The binder covers a mostly helical surface of a TetR regulatory protein from Frankiaceae, where leucine-rich stretches lie alongside charged side chains and a short loop containing an aspartate between two prolines.

Target sequence: MAMTTLDAATHRAGAGREKVVAAALDLFAERGVSATSLQMIADRLGVTKAAVYYHFKAKRDIVLAVVRPALAELGSVVEDAERERSQAVRTEQLLVGLVDLLIRNRRLYAILEGDLAVAQILATDPLLAPLGERLVDALVGPDPDPGQIVAANLFLAGLKSVGAGGAADIPDAELRGYILDCAHRLLRRRRQPTGRSGPS

Starting binder, a nanobody (VHH): EVQLVESGGGLVQPGGSLRLSCAASGFTISDFRMSWVRQAPGKGLEWIGRISRKGHTRYNPSLQSLVTISRDNSKNTLYLQMNSLRAEDTATYYCARGGGWWVGGMGYWGQGTTVTVSS

Structure prediction before any mutation:
């Protein structure tokens, strides 16, 4: 009965929203967004599907709530990098920030990799899609050459793969160092003639 | 919903000029890198140029003297001015928005507008 179901959901509204997000995060990380249903989230929590629906009108809204904290951290990382006047400093600060964010949010990166619904949300959401453009500008500048384009895209793709568990048995501190070393090799700008001696 | 609609194509004589428009909806064009690309009949895609979020343009060096990209943020519209058109400029012209999360990507495309240059 819809009225009874709504009344039960109302009694739990204040405490239940964060529990729904937490259960959804667990299920999304385990099974992917596409394979997760509102019923599965309700079952995990021991509540009715109507209780879940009371907090979130659609699965898209749950996905946004799950990713929002990490995206807020990402926004801060991008903002900090944007304050730097030198492109080289912006790139380095963004690289460090992205890797640190990955380490803190490894489960969330697993959700992002390979899920078409998440990719669509990130590409079309009026707040999130512009953040992606800002991130790219901070990483390589507004006018990257073709080599920088390829290197940055390889790095971004690789970062998502590593975050999704491609290096699950490597301790965080070592992983951080390996990723940064690879990033520097991929994103190193063309050498200045005066800064490097030829073969001797 | 992200949409791009090109217009302004048509038949033009060699030596002529043409301005193409790309009306954008579902996003603010100044938040994204915007590009123009063309495809001549039987050929692959050819990048024409782009305008950055801050308004800086970059062009294909082989086309640089013939084209100008601009935008009108109040109309959410991107433009391509083409001058001194030749038969080789006959193509379908597309505008594209960056993908938002990939360097240099062109994630969303319009339907294109056809330009035919012939005497």
């Amino acid at each position: 009965m819809a009225m009874t179901t709504l009344d039960a959901a109302t009694h739990r509204a204040g405490a239940g929203r964060e529990k729904v997000v937490a259960a959804a995060l667990d299920l999304f990380a385990e099974r992917g967004v596409s394979a997760t249903s509102l019923q599965m989230i309700a079952d995990r929590l021991g509540v009715t599907k109507a209780a879940v629906y009371y907090h979130f009108k659609a699965k898209r809204d749950i996905v946004l709530a799950v990713v929002r904290p990490a995206l807020a951290e990402l926004g801060s990382v991008v903002e900090d990098a944007e304050r730097e006047r030198s492109q080289a400093v912006r790139t380095e600060q963004l690289l460090v920030g992205l890797v640190d964010l990955l380490i803190r949010n490894r489960r969330l990166y697993a959700i992002l990799e390979g899920d078409l619904a998440v990719a669509q949300i990130l590409a079309t959401d009026p707040l999130l899609a512009p953040l992606g453009e800002r991130l790219v500008d901070a990483l390589v500048g507004p006018d990257p050459d073709p080599g920088q384009i390829v290197a940055a895209n390889l790095f971004l793709a690789g970062l998502k793969s590593v975050g999704a568990g491609g290096a699950a048995d490597i301790p965080d501190a070592e992983l951080r160092g390996y990723i940064l070393d690879c990033a520097h090799r991929l994103l190193r700008r063309r050498r200045q003639p005066t800064g490097r001696s030829g073969p001797s | 919903e992200v949409q791009l609609v090109e217009s302004g194509g048509g038949l033009v004589q060699p030596g002529g000029s043409l301005r193409l428009s790309c009306a954008a909806s579902g996003f603010t064009i100044s938040d994204f890198r915007m590009s123009w690309v063309r495809q001549a009949p039987g050929k692959g895609l050819e990048w024409i140029g782009r305008i950055s979020r801050k308004g800086h343009t970059r062009y294909n060096p082989s086309l640089q003297s013939l084209v100008t990209i601009s935008r009108d943020n109040s109309k959410n519209t991107l433009y391509l001015q083409m001058n001194s058109l030749r038969a080789e400029d006959t193509a379908t012209y597309y505008c594209a928005r960056g993908g938002g999360w990939w360097v240099g990507g062109m994630g969303y495309w319009g339907q294109g507008t056809t330009v035919t240059v012939s005497s």

Residues are numbered sequentially along each chain, not by an antibody scheme, and CDR1 to CDR3 are the nanobody's binding loops. All structures and binding effects here are predictions, not experimental findings. Each mutant is made from the baseline, the best design so far, and compared with it.

## Mutant 1: R97F

What does R97F do in CDR3? Computed binding goes down. R97 hydrogen-bonds to the backbone of target A123, which a phenylalanine side chain cannot do. Losing that bond is a plausible cause, though the mutant cannot be placed reliably on the target.

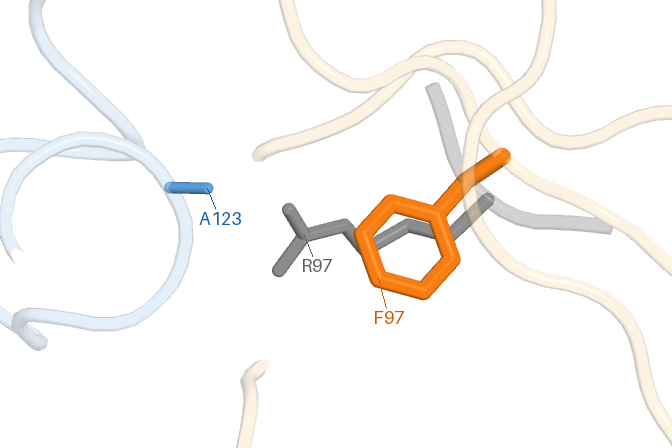
R97F near target A123, with the old side chain gray, the new one orange and target residues blue. In every panel, a dashed line is a polar contact in that particular model; a bond that most other predictions lack is treated as absent in the text.

## Mutant 2: R33G and R58H

How do R33G in CDR1 and R58H in CDR2 fare together? Computed binding is about the same, so the baseline stays. G33 keeps a backbone hydrogen bond to target E133 but loses the salt bridge. H58 only grazes target D143, whereas R58 forms a salt bridge with it and bonds to the backbone of target P144. The binder shifts, and new packing by its W101 and W102 may offset these losses.

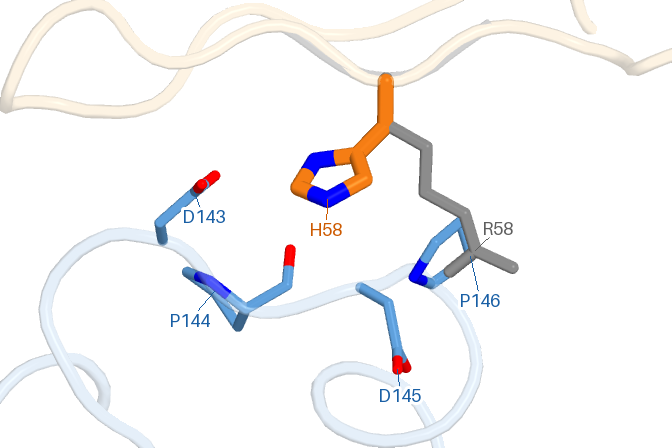
R58H beside target D143, P144, D145 and P146.

## Mutant 3: R50K and W101L

What follows from R50K in CDR2 with W101L in CDR3? The pair is disfavored by the calculation. R50 forms a salt bridge with target D143, while W101 rests against target L74, G132 and L135 and bonds to the L122 backbone. The mutant's position is uncertain, and either the shorter lysine or the smaller leucine could be responsible.

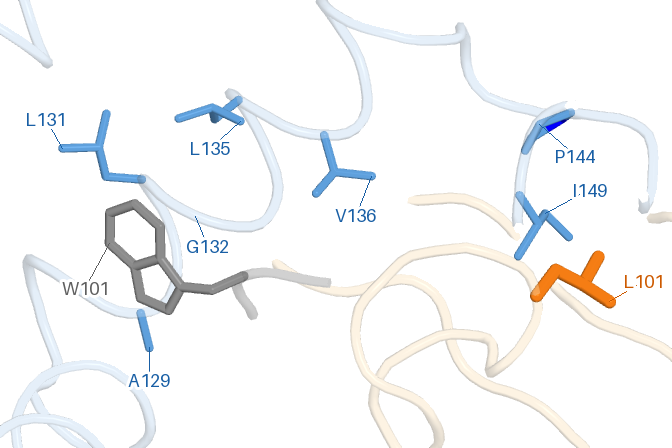
W101L among target residues including G132, L135 and V136.

## Mutant 4: R53Q and G99L

Does R53Q in CDR2, with G99L in CDR3, help or hurt? Computed binding goes down sharply. R53 lies against target R134 and forms a salt bridge with target D137, which neutral glutamine cannot reproduce. Leucine also adds bulk where G99 sits close to target A123 and E133. With no dependable model of the mutant complex, both explanations remain inferences.

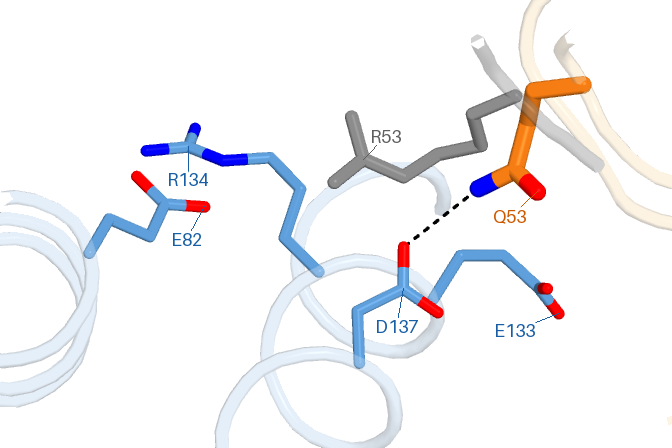
R53Q with target E133, R134 and D137.

## Mutant 5: R53T and R58W

What happens with R53T and R58W, both in CDR2? They are predicted to destabilize the complex greatly. The old arginines pair with target D137 and D143, respectively, and both replacements are uncharged. Lost charge pairing may explain the result, but the new contacts cannot be established.

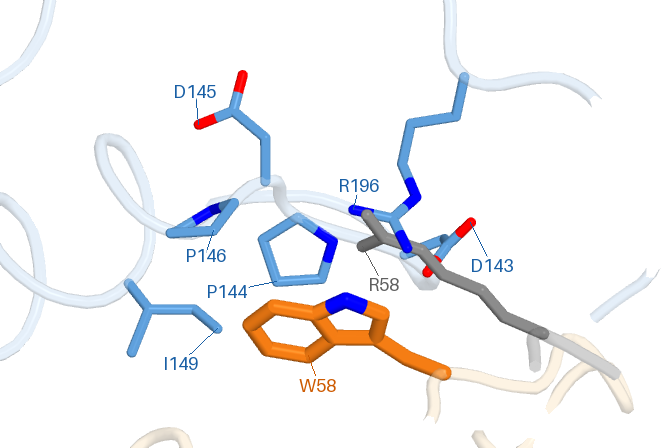
R58W near target D143, P144, P146 and I149.

## Mutant 6: W101E

How does the complex respond to W101E in CDR3? Computed binding is essentially unchanged, and the edit is not kept. The tryptophan's contacts with target L74, G132 and L135 give way to glutamate packing against target I149 and a backbone hydrogen bond to target N153. The binder moves and gains packing through R33, R53 and W102, which may compensate for the missing ring.

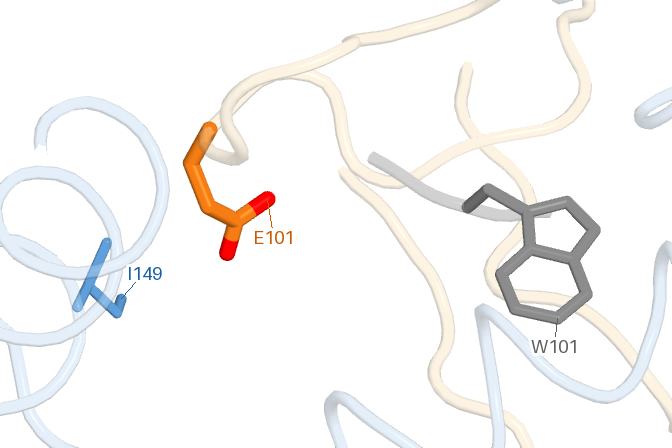
W101E next to target I149.

## Mutant 7: G100K and W102L

What do G100K and W102L do within CDR3? The calculation disfavors them. G100 hydrogen-bonds through its backbone to target E133, and W102 lies against target N153, L156, A157 and K160. Lysine may crowd a close backbone approach, and leucine offers less packing surface, but no trustworthy placement emerges to test either idea.

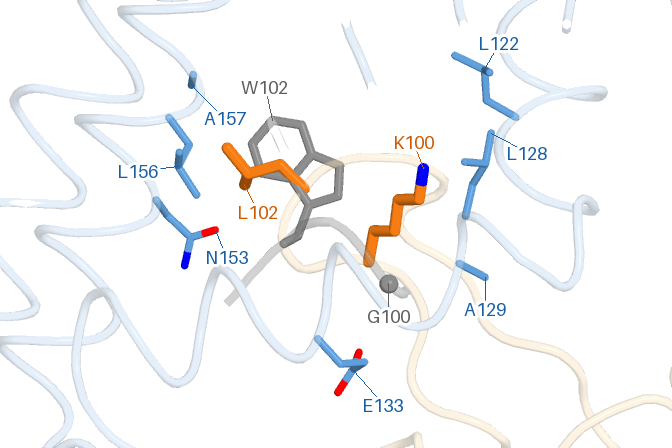
W102L and G100K with target E133, N153, L156 and A157.

## Mutant 8: R58K and G98S

Where do R58K in CDR2 and G98S in CDR3 lead? Computed binding goes up, and both edits enter the baseline. S98 hydrogen-bonds to target E133, which glycine only brushes, while K58 gives up the arginine's bonds to target D143 and P144. The binder shifts, bringing W101 onto target L156 and moving W102 from target L156 and A157 to L122 and A123. The new bond and repacking may outweigh the losses, though neither edit is tested alone.

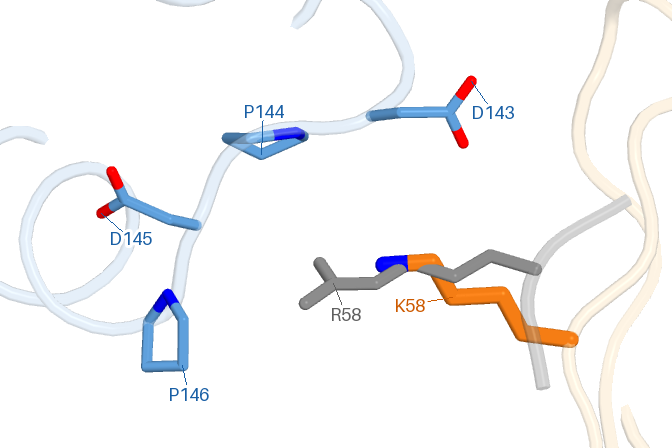
R58K beside target D143, P144, D145 and P146.

## Mutant 9: S52D and R53Y

What is the effect of S52D and R53Y in CDR2? This pair is predicted to destabilize the complex. Y53 packs against target E133, R134 and D137, but trades the D137 salt bridge for a hydrogen bond. D52, like serine, scarcely meets target P142, and it brings negative charge toward an acidic loop. Either change could matter, as could a shift that breaks the bond from binder R97 to target A123, even though binder K54 now pairs with D137.

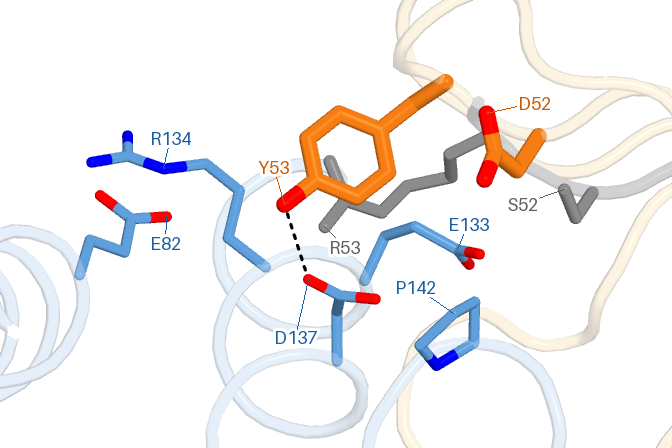
R53Y and S52D with target E133, R134, D137 and P142.

## Mutant 10: V103A and G107A

How do two CDR3 alanines, V103A and G107A, perform? They are favored by the calculation and carried forward. V103 packs against target A119 in the baseline, whereas A103 only skims target A123. Position 107 has no steady target contact before or after. These contacts do not explain the gain.

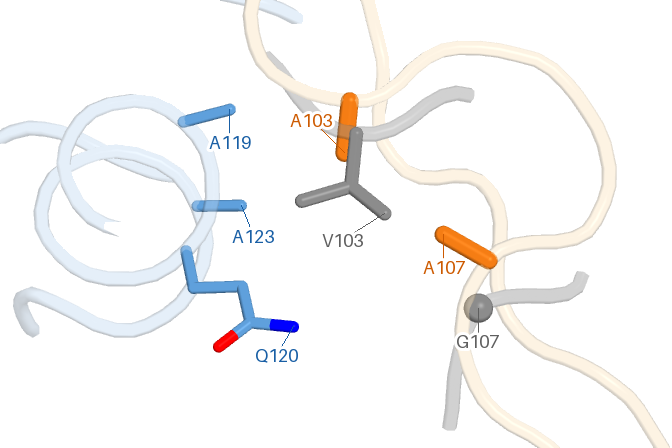
V103A and G107A with target A119, Q120 and A123.

## Mutant 11: K54V and Y108K

What comes of K54V in CDR2 plus Y108K in CDR3? Computed binding goes down. V54 packs more fully against target P142 than lysine does, but K108 loses the tyrosine's contact with target A123 and T124. The missing ring may cost more than the valine adds.

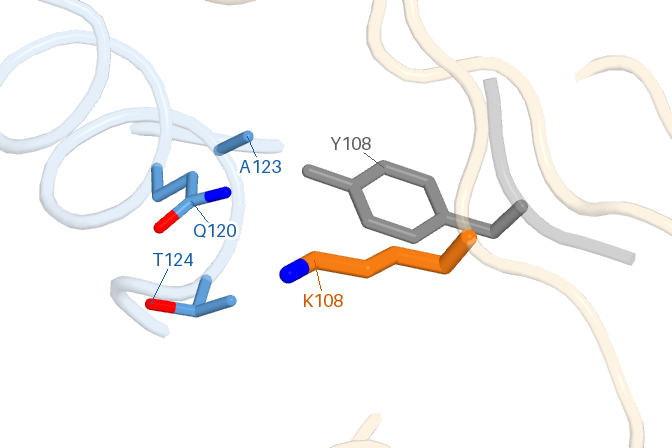
Y108K near target Q120, A123 and T124.

## Mutant 12: S52N

What does S52N alone do in CDR2? It is predicted to stabilize the complex and joins the baseline. Serine hardly reaches target P142, whereas asparagine hydrogen-bonds to that residue's backbone and to target D143. The longer, neutral amide appears to suit this loop. Binder K54 also gains packing on P142, and binder R33 regains its salt bridge with target E133.

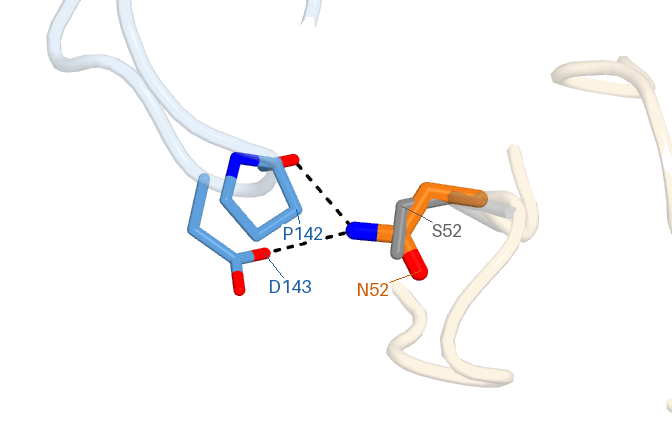
S52N beside target P142 and D143.

## Mutant 13: H56R and Y108R

How do H56R in CDR2 and Y108R in CDR3 compare with the baseline? They are strongly disfavored by the calculation. H56 packs against and hydrogen-bonds to target D143, and Y108 rests on target A123 and T124. Both arginines make only glancing contacts, and binder W101 loses a backbone bond to target G132. Fit seems to matter more here than added positive charge.

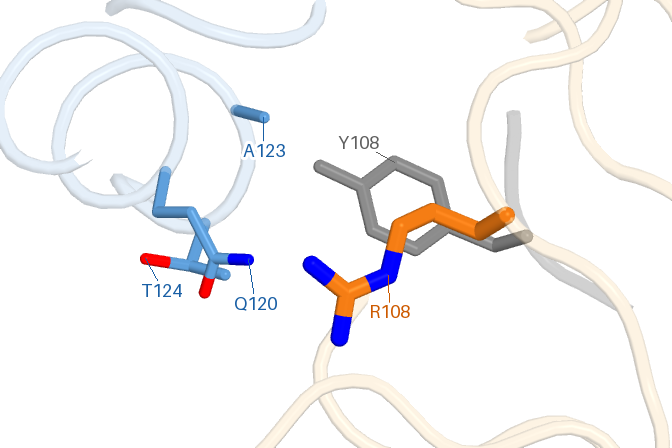
Y108R near target Q120, A123 and T124.

## Mutant 14: D31R

What does the charge reversal D31R do in CDR1? Computed binding goes down. Aspartate and arginine both pack against target P130, so the contacts leave the difference unexplained.

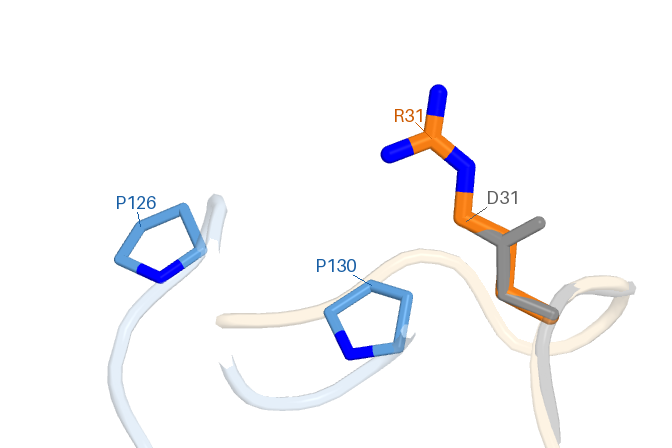
D31R with target P126 and P130.

## Mutant 15: D31I

How does the hydrophobic edit D31I fare at the same site? The calculation disfavors it, although packing against target P130 persists. Both replacements remove a negative charge, which might matter, but no contact shows why.

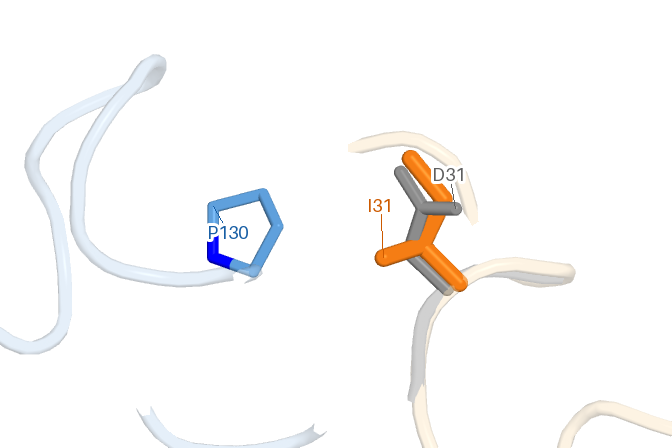
D31I next to target P130.

## Mutant 16: N52F

What happens when N52F puts a ring into CDR2? It is predicted to destabilize the complex. Phenylalanine loses the hydrogen bonds to target P142 and D143 and merely brushes the loop. Binder R50 loses its salt bridge to D143, and new loop contacts from binder H56 and K58 apparently fail to compensate.

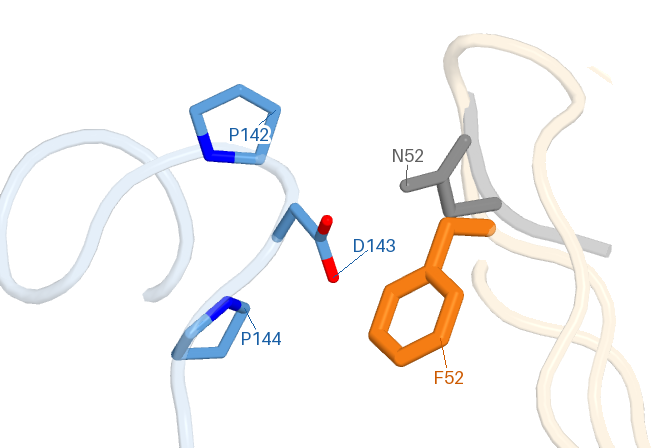
N52F beside target P142, D143 and P144.

## Mutant 17: N52Y

And N52Y, whose ring carries a hydroxyl? Computed binding goes down steeply. Tyrosine makes neither of the asparagine's hydrogen bonds and only grazes target P144 and I149. The salt bridge from binder R50 to target D143 again disappears, suggesting that a large ring disrupts this polar cluster.

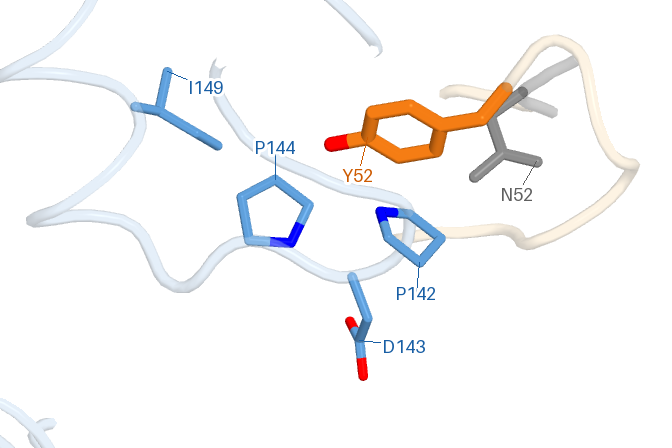
N52Y with target P142, D143, P144 and I149.

## Mutant 18: D31R and F32N

What results from combining D31R and F32N in CDR1? The pair is heavily disfavored by the calculation, and its binding geometry is unresolved. D31 contacts target P130, while F32 spans target A129, P130 and E133. Since D31R alone costs less, losing the phenylalanine's broad packing face probably adds to the damage.

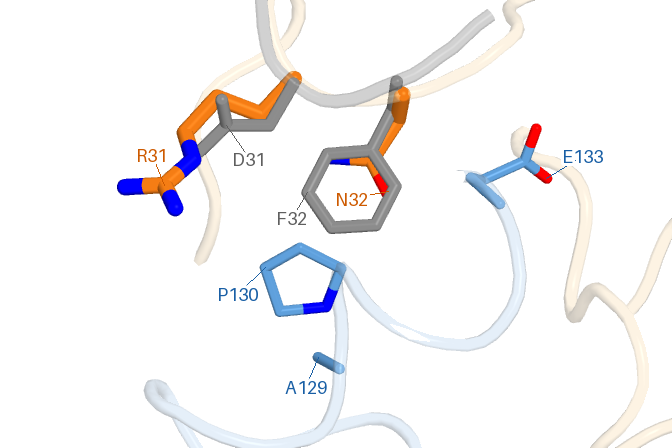
F32N and D31R with target A129, P130 and E133.

## The resulting design

The best design is mutant 12, carrying S52N, R58K, G98S, V103A and G107A. Its computed binding is far better than that of the starting nanobody, and its interface is predicted with moderate confidence.

Final sequence: EVQLVESGGGLVQPGGSLRLSCAASGFTISDFRMSWVRQAPGKGLEWIGRINRKGHTKYNPSLQSLVTISRDNSKNTLYLQMNSLRAEDTATYYCARSGGWWAGGMAYWGQGTTVTVSS

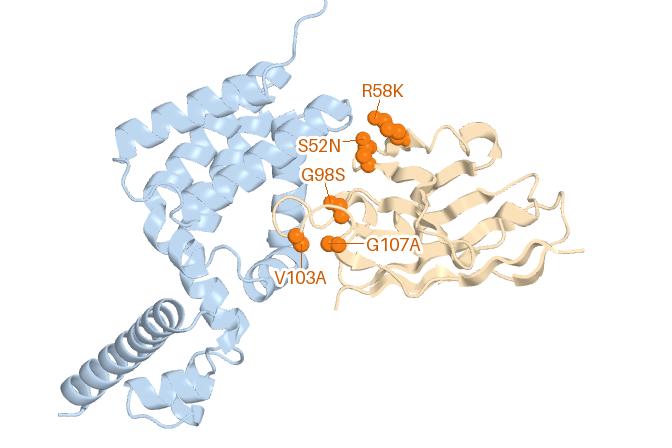
The whole final complex, with the target pale blue, the binder pale orange and side chains that differ from the start as orange spheres.

## What this target wants

The predictions favor well-placed partners for three target acids. Binder R33 and S98 engage E133, binder R53 pairs with D137, and binder R50, N52 and H56 gather around D143. The clearest evidence is at binder position 52, where a compact, neutral amide outperforms serine and both aromatic rings tried.

Aromatic residues supply much of the modelled packing. Binder F32 covers target A129 and P130, binder W102 meets target L71, L74, L122 and L128, and binder Y108 rests on target A123 and T124. Binder W101 contacts target L135, L156 and K160, although the starting design tolerates glutamate there.

The predictions also favor keeping binder D31 and R97. They argue against bulky rings at 52 and, on the weaker evidence of paired edits, against replacing R53, shrinking F32 or W102, putting large side chains at G99 or G100, or exchanging Y108 for a long, positively charged residue.